# Designing a minibinder against a YCII-related domain-containing protein

The target was a YCII-related domain-containing protein from Propionibacteriales.

Target sequence: MAEWVYLLHPPRENFIATLSESEREVFGRHAQYQAELLEAGTLLLSGPTFGPENTGICVFTADDEAAARAVMEADPAVSSGVMRGDLRLMGVLRGR

Starting binder sequence: SREVRRLQRIILRLLRRIARLGLRAARAERAVAASGDDPDDVARAERVKRQLLATFDVMFPYMQKYINA

Structure prediction before any mutation:
């Protein structure tokens, strides 16, 4: 079991402030997916960043890279093609 | 500035509501699948998704103000 992050890169600046109707629906499915990960104990934290590029952050656990990539690729934000997923292995440093 | 921090707090509260509605949507969709598309379960799932999208509508004016601040 290792810790991973996937970044969600938006297609344009100020993305979350300029969502189309279809993009809002994708974000709704994304919110639902992340709730499922949280309920399963897989998700450690997630959220958007503020600023012109609204990169999303999802920190989670998976046994290996193939499992971690499957988690990222199942996210509707990625599978829809709306956002680009960017997977990285990480280490969680406890603290504030 | 005070206005930027106020807008961030409002936006974050609305994003947290969207996250909570995401959980309710997940549970409602499981109920639909478990019941074989029972009409009451379908209607409940649709209502939750509508509430989630409406929260985006509430949030967008604040997001517009935030990016222009």
């Amino acid at each position: 079991m290792a810790e991973w992050v996937y970044l969600l890169h938006p297609p344009r600046e100020n993305f979350i402030a300029t969502l189309s109707e279809s993009e809002r629906e994708v974000f709704g499915r994304h919110a639902q997916y992340q709730a499922e990960l949280l309920e399963a104990g897989t998700l450690l934290l997630s959220g958007p960043t503020f600023g012109p590029e609204n990169t999303g952050i999802c920190v989670f656990t998976a046994d290996d890279e193939a499992a971690a990539r499957a988690v990222m690729e199942a996210d509707p934000a990625v599978s829809s093609g709306v956002m680009r997923g960017d997977l990285r292995l990480m280490g969680v440093l406890r603290g504030r | 500035s005070r206005e930027v921090r106020r807008l961030q707090r409002i936006i974050l509260r609305l994003l947290r509501r969207i996250a909570r509605l995401g959980l309710r949507a997940a549970r409602a969709e499981r109920a639909v699948a478990a019941s074989g598309d029972d009409p009451d379960d379908v209607a409940r799932a649709e209502r939750v998704k509508r509430q989630l999208l409406a929260t985006f509508d509430v949030m967008f004016p604040y997001m517009q103000k935030y990016i222009n601040a």

All structures and outcomes here were computed rather than measured, and real binding may differ.

## 1. G22M and F56N

The variant with G22M and F56N was classed as strongly reducing predicted affinity. In the starting design, binder G22 on helix 1 grazed target A31, Q32 and A35, while binder F56 on helix 2 lay against target L19, R24 and F27. The variant could not be placed reliably on the target. Methionine may have crowded a close approach, or asparagine may have been a poor substitute for a nonpolar ring.

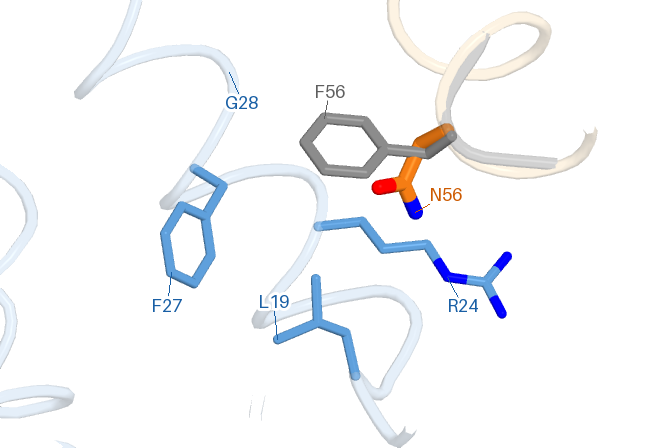
F56N with the variant laid onto the earlier pose, showing the old side chain in gray, the new one in orange and target L19, R24, F27 and G28 in blue. Dashes in these pictures mark polar contacts in a single prediction; the text counts only contacts that most of the models share.

## 2. A25S

Predicted binding by the A25S variant trailed that of the working design, still the starting sequence. Alanine on helix 1 had rested against target Q32, which serine only brushed, and binder L53 lost contact with target E25. A small nonpolar side chain probably suited this spot better than a hydroxyl.

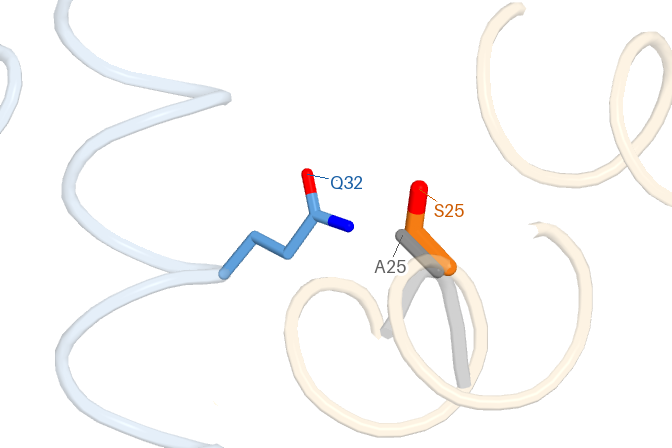
A25S beside target Q32.

## 3. L52H and L53Y

The model suggested that L52H with L53Y left affinity far lower than before. On helix 2, binder L52 had covered target G28, and binder L53 had met target R24 and E25. No dependable binding mode emerged. Glycine leaves a helix backbone exposed for close packing, and the more polar, rigid rings may have fitted that surface poorly.

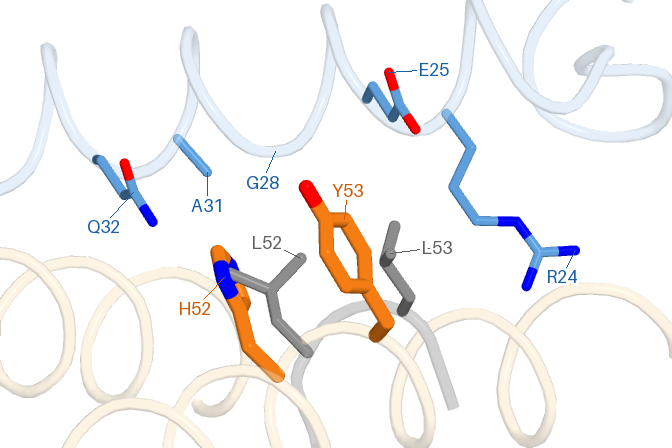
L52H and L53Y near target R24, E25, G28, A31 and Q32.

## 4. K49F

In the presence of K49F, modelled binding appeared enhanced. The lysine on helix 2 had made no lasting contact, whereas phenylalanine settled against target G28 and R29. The ring probably gained by covering the flat glycine surface and the hydrocarbon stretch of the arginine. K49F entered the working design.

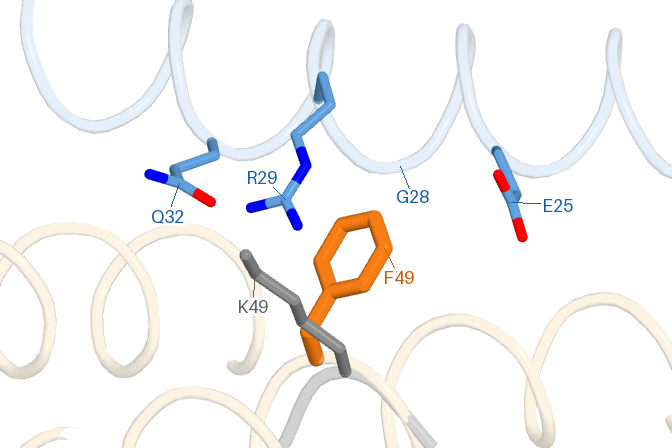
K49F near target E25, G28, R29 and Q32.

## 5. L53R

The prediction classed L53R as strongly affinity-reducing. Leucine had leaned on target R24 and E25, while arginine formed a salt bridge with target E21. Binder E29 also gained a hydrogen bond to target Q32, but binder F49 and L52 both came away from target G28. The new polar interactions apparently could not repay the loss of close packing.

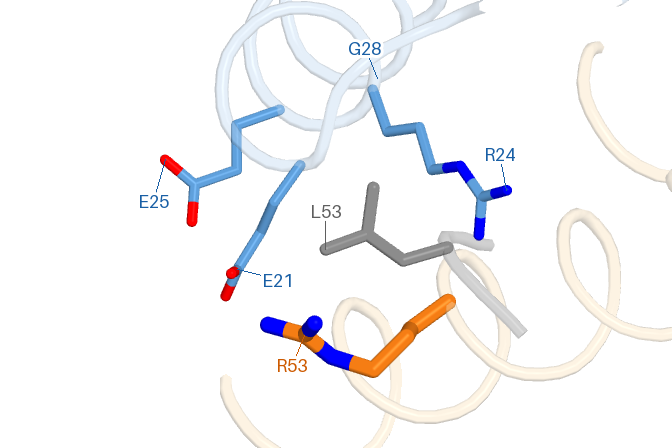
L53R among target E21, R24, E25 and G28.

## 6. G22V and F56L

Computed binding by the variant with G22V and F56L fell far behind that of the working design. Its position on the target was uncertain. Branched valine may have lacked room beside target A31, Q32 and A35, or leucine may have underfilled the ring's place against target L19, R24 and F27. As in variant 1, the two effects could not be separated.

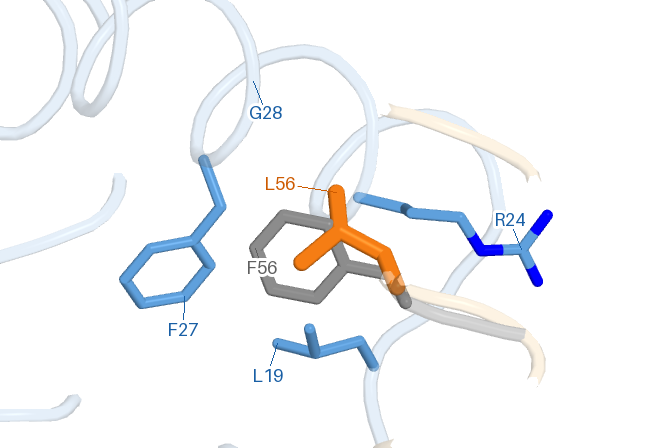
F56L near target L19, R24, F27 and G28, with the variant laid onto the earlier pose.

## 7. L23K and F56Y

The model suggested that L23K with F56Y left affinity about where it was. On helix 1, leucine had contacted target A35 and E39; lysine merely skimmed the former, and binder R27 lost its salt bridge to the latter. Tyrosine left target L19 and R24, lay against target F27 and A31, and hydrogen-bonded to the backbone of that F27. Gains and losses may have cancelled, and neither edit was kept.

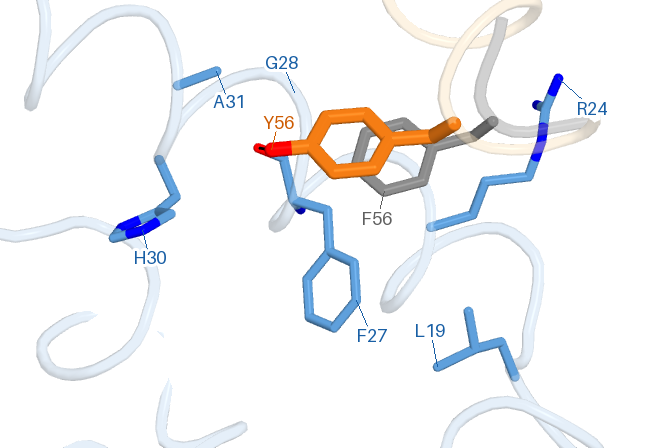
F56Y among target L19, R24, F27, G28, H30 and A31.

## 8. I11V and Q64N

With I11V and Q64N present, predicted binding appeared stronger. Valine on helix 1 kept isoleucine's contact with target F50. On helix 2, glutamine had hardly reached target A17, whereas asparagine sat against target I16. Binder L52 and F56 gained target A31, and binder F60 gained target I16, although binder F56 left target L19 and R24 and binder M63 left target A17. The shorter side chains may have let the binder reseat itself. Both edits were carried forward.

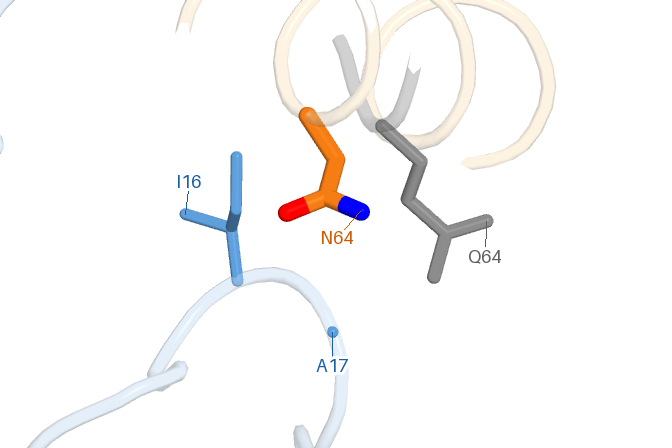
Q64N beside target I16 and A17, with the old binder laid onto the new pose.

## 9. F49N and L52K

The pair F49N and L52K was classed as greatly lowering expected affinity. Binder F49 had covered target E25, G28 and R29, and binder L52 had covered target G28 and A31. The variant yielded no trustworthy complex. Polar side chains probably served poorly here, since glycine and alanine offer no side-chain partner for an amide or a charge.

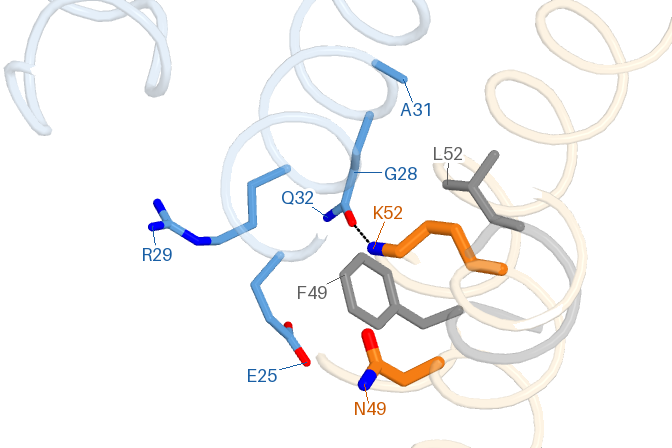
F49N and L52K near target E25, G28, R29, A31 and Q32.

## 10. R27K and L53F

Predicted binding by the variant with R27K and L53F lagged far behind that of the working design. Binder R27 on helix 1 had formed a salt bridge with target E39, and binder L53 had touched target E25. The new contacts could not be assigned with confidence. Although charge and nonpolar character were preserved, lysine's shorter reach or phenylalanine's bulk may have spoiled the fit.

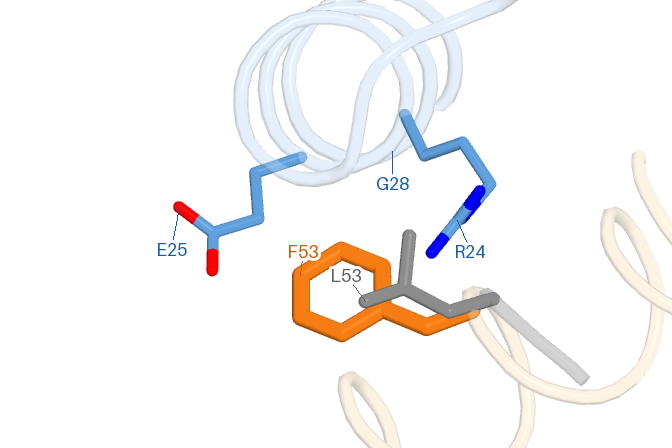
L53F near target R24, E25 and G28.

## 11. R50Y and D57W

The model suggested that R50Y with D57W left affinity much lower than before. On helix 2, binder R50 had no regular partner, but binder D57 had paired with target R24. No convincing arrangement was found for the variant. Tryptophan could not preserve that salt bridge, a plausible cause, though R50Y may also have contributed.

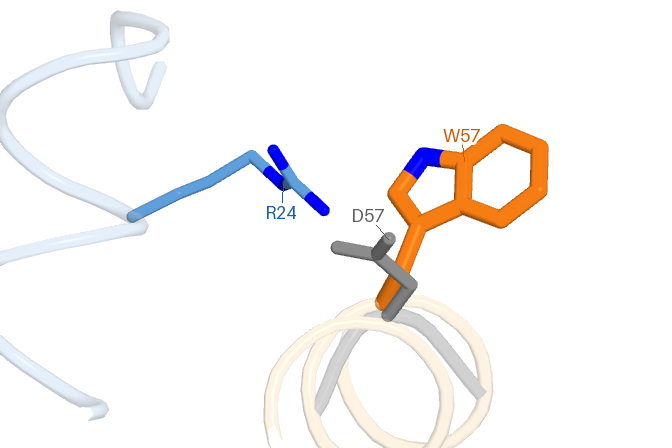
D57W beside target R24, with the variant laid onto the earlier pose.

## 12. A26Y, L53G and D57E

In the presence of A26Y, L53G and D57E, computed binding appeared diminished. Tyrosine on helix 1 kept alanine's contact with target E36 and reached target E39, which lost its salt bridge to binder R30. Glycine gave up leucine's contact with target E25, while glutamate retained the bridge to target R24 and added packing there. The losses presumably outweighed the gains, but no single edit could be blamed.

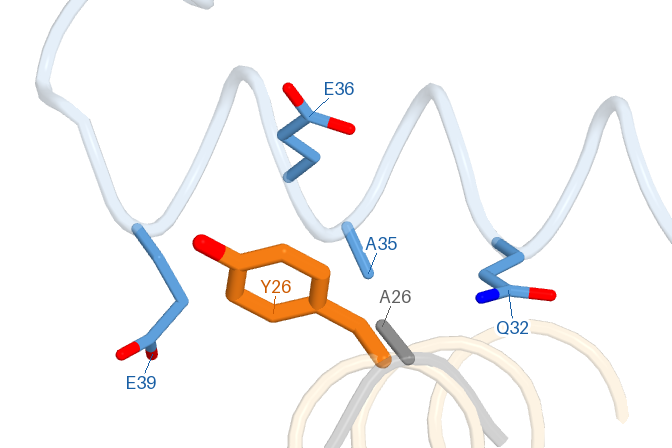
A26Y near target Q32, A35, E36 and E39.

## 13. A54R

The prediction classed A54R as roughly affinity-neutral. Neither alanine nor arginine at this helix 2 position engaged the target consistently, which probably explained why the added size and charge mattered little. The edit was not kept.

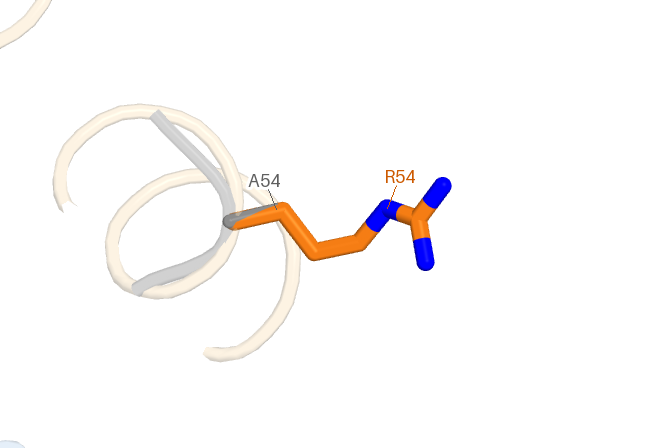
A54R, with no target residue close enough to be drawn.

## 14. G22N and F49A

Modelled binding by the variant with G22N and F49A fell far short of that of the working design. Its placement remained unresolved. Alanine removed the ring that had covered target E25, G28 and R29, and asparagine may have crowded target A31, Q32 and A35. Either edit could have accounted for the drop.

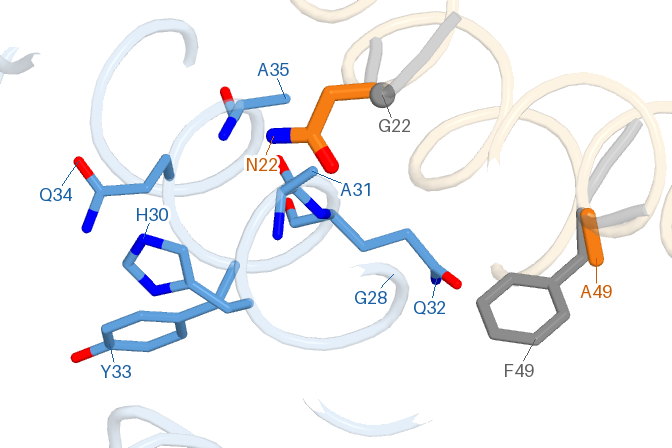
G22N and F49A near target G28, A31, Q32, A35 and their neighbors, with the variant laid onto the earlier pose.

## 15. R30K, M59K and I67N

The model suggested that R30K, M59K and I67N together left affinity higher than before. Binder K30 preserved the salt bridge to target E39, and binder position 59 had no stable contact before or after. Near the end of helix 2, isoleucine had rested on target F50 and N54. Asparagine instead nestled against target G51 and P52, hydrogen-bonding to the target's G51 backbone and N54. Binder Q8 also gained target F50, and binder M63 gained target N54.

An amide matching the loop's polar groups was the likeliest explanation, although I67N was never tried alone. All three edits joined the working design.

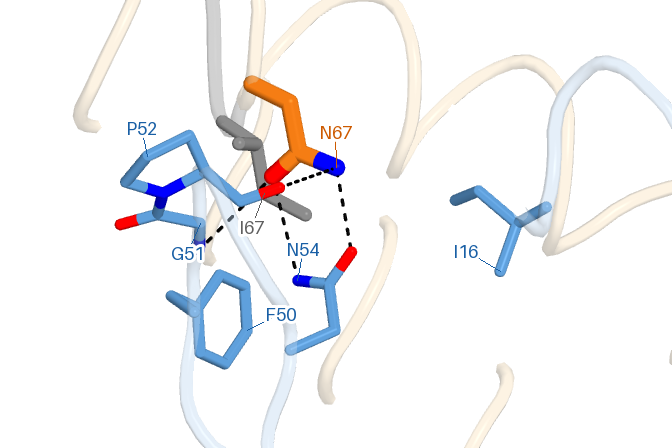
I67N among target I16, F50, G51, P52 and N54.

## 16. L15V and R27L

With L15V and R27L present, predicted binding appeared greatly weakened. On helix 1, binder L15 had lain against target P48, while binder R27 had both packed and paired with target E39. The model could not seat the variant with confidence. Valine may have been too short to reach the proline, and leucine could not supply a salt bridge.

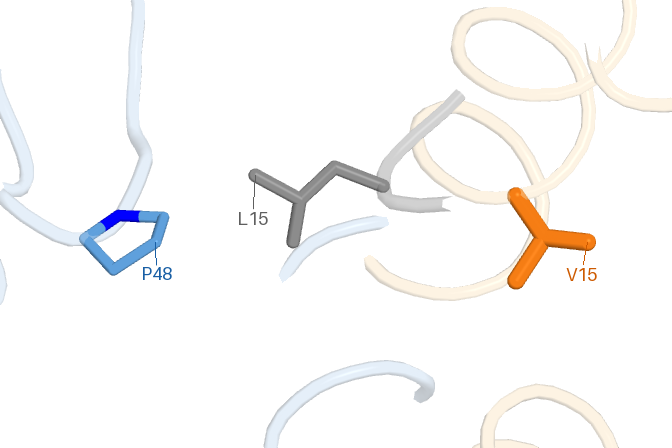
L15V beside target P48, with the variant laid onto the earlier pose.

## What the target wants from a binder

The best design was variant 15, which carried I11V, R30K, K49F, M59K, Q64N and I67N. It was predicted to bind far better than the start, with a confidently modelled interface.

Final binder sequence: SREVRRLQRIVLRLLRRIARLGLRAARAEKAVAASGDDPDDVARAERVFRQLLATFDVKFPYMNKYNNA

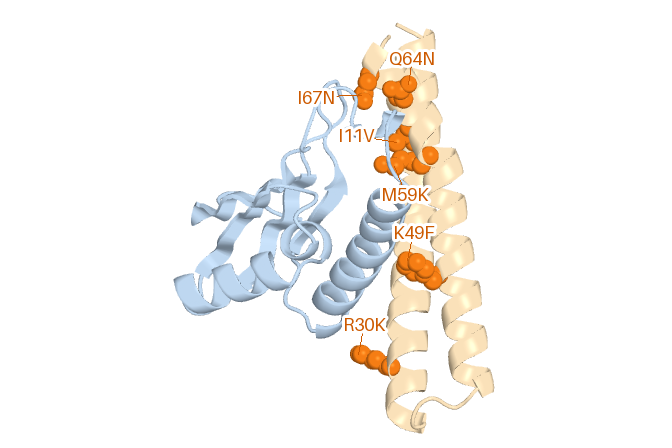
The final complex, with the target in pale blue, the binder in pale orange and side chains that differ from the start as orange spheres.

The predictions favored a nonpolar face on binder helix 2: phenylalanine at 49 over target G28 and R29, leucine at 52 over target G28 and A31, and leucine at 53 against target R24 and E25. Aromatic rings at binder 56 and 60 met target F27, with tyrosine tolerated at 56 alongside L23K.

Around that face, the favored designs paired an acidic binder residue at 57 with target R24, and basic ones at 27 and 30 with target E39. At the target's strand and adjoining loop, binder L15 covered target P48, and binder V11, L12, M63 and Y66 gathered around target F50. Asparagines, each introduced with other edits, suited binder 64 beside target I16 and binder 67 beside target G51 and N54.

The predictions disfavored serine at binder 25 and, strongly, arginine at binder 53. On the less direct evidence of combined edits, they also argued against enlarging binder G22, putting polar residues at binder 49 or 52, or removing the ring at binder 56.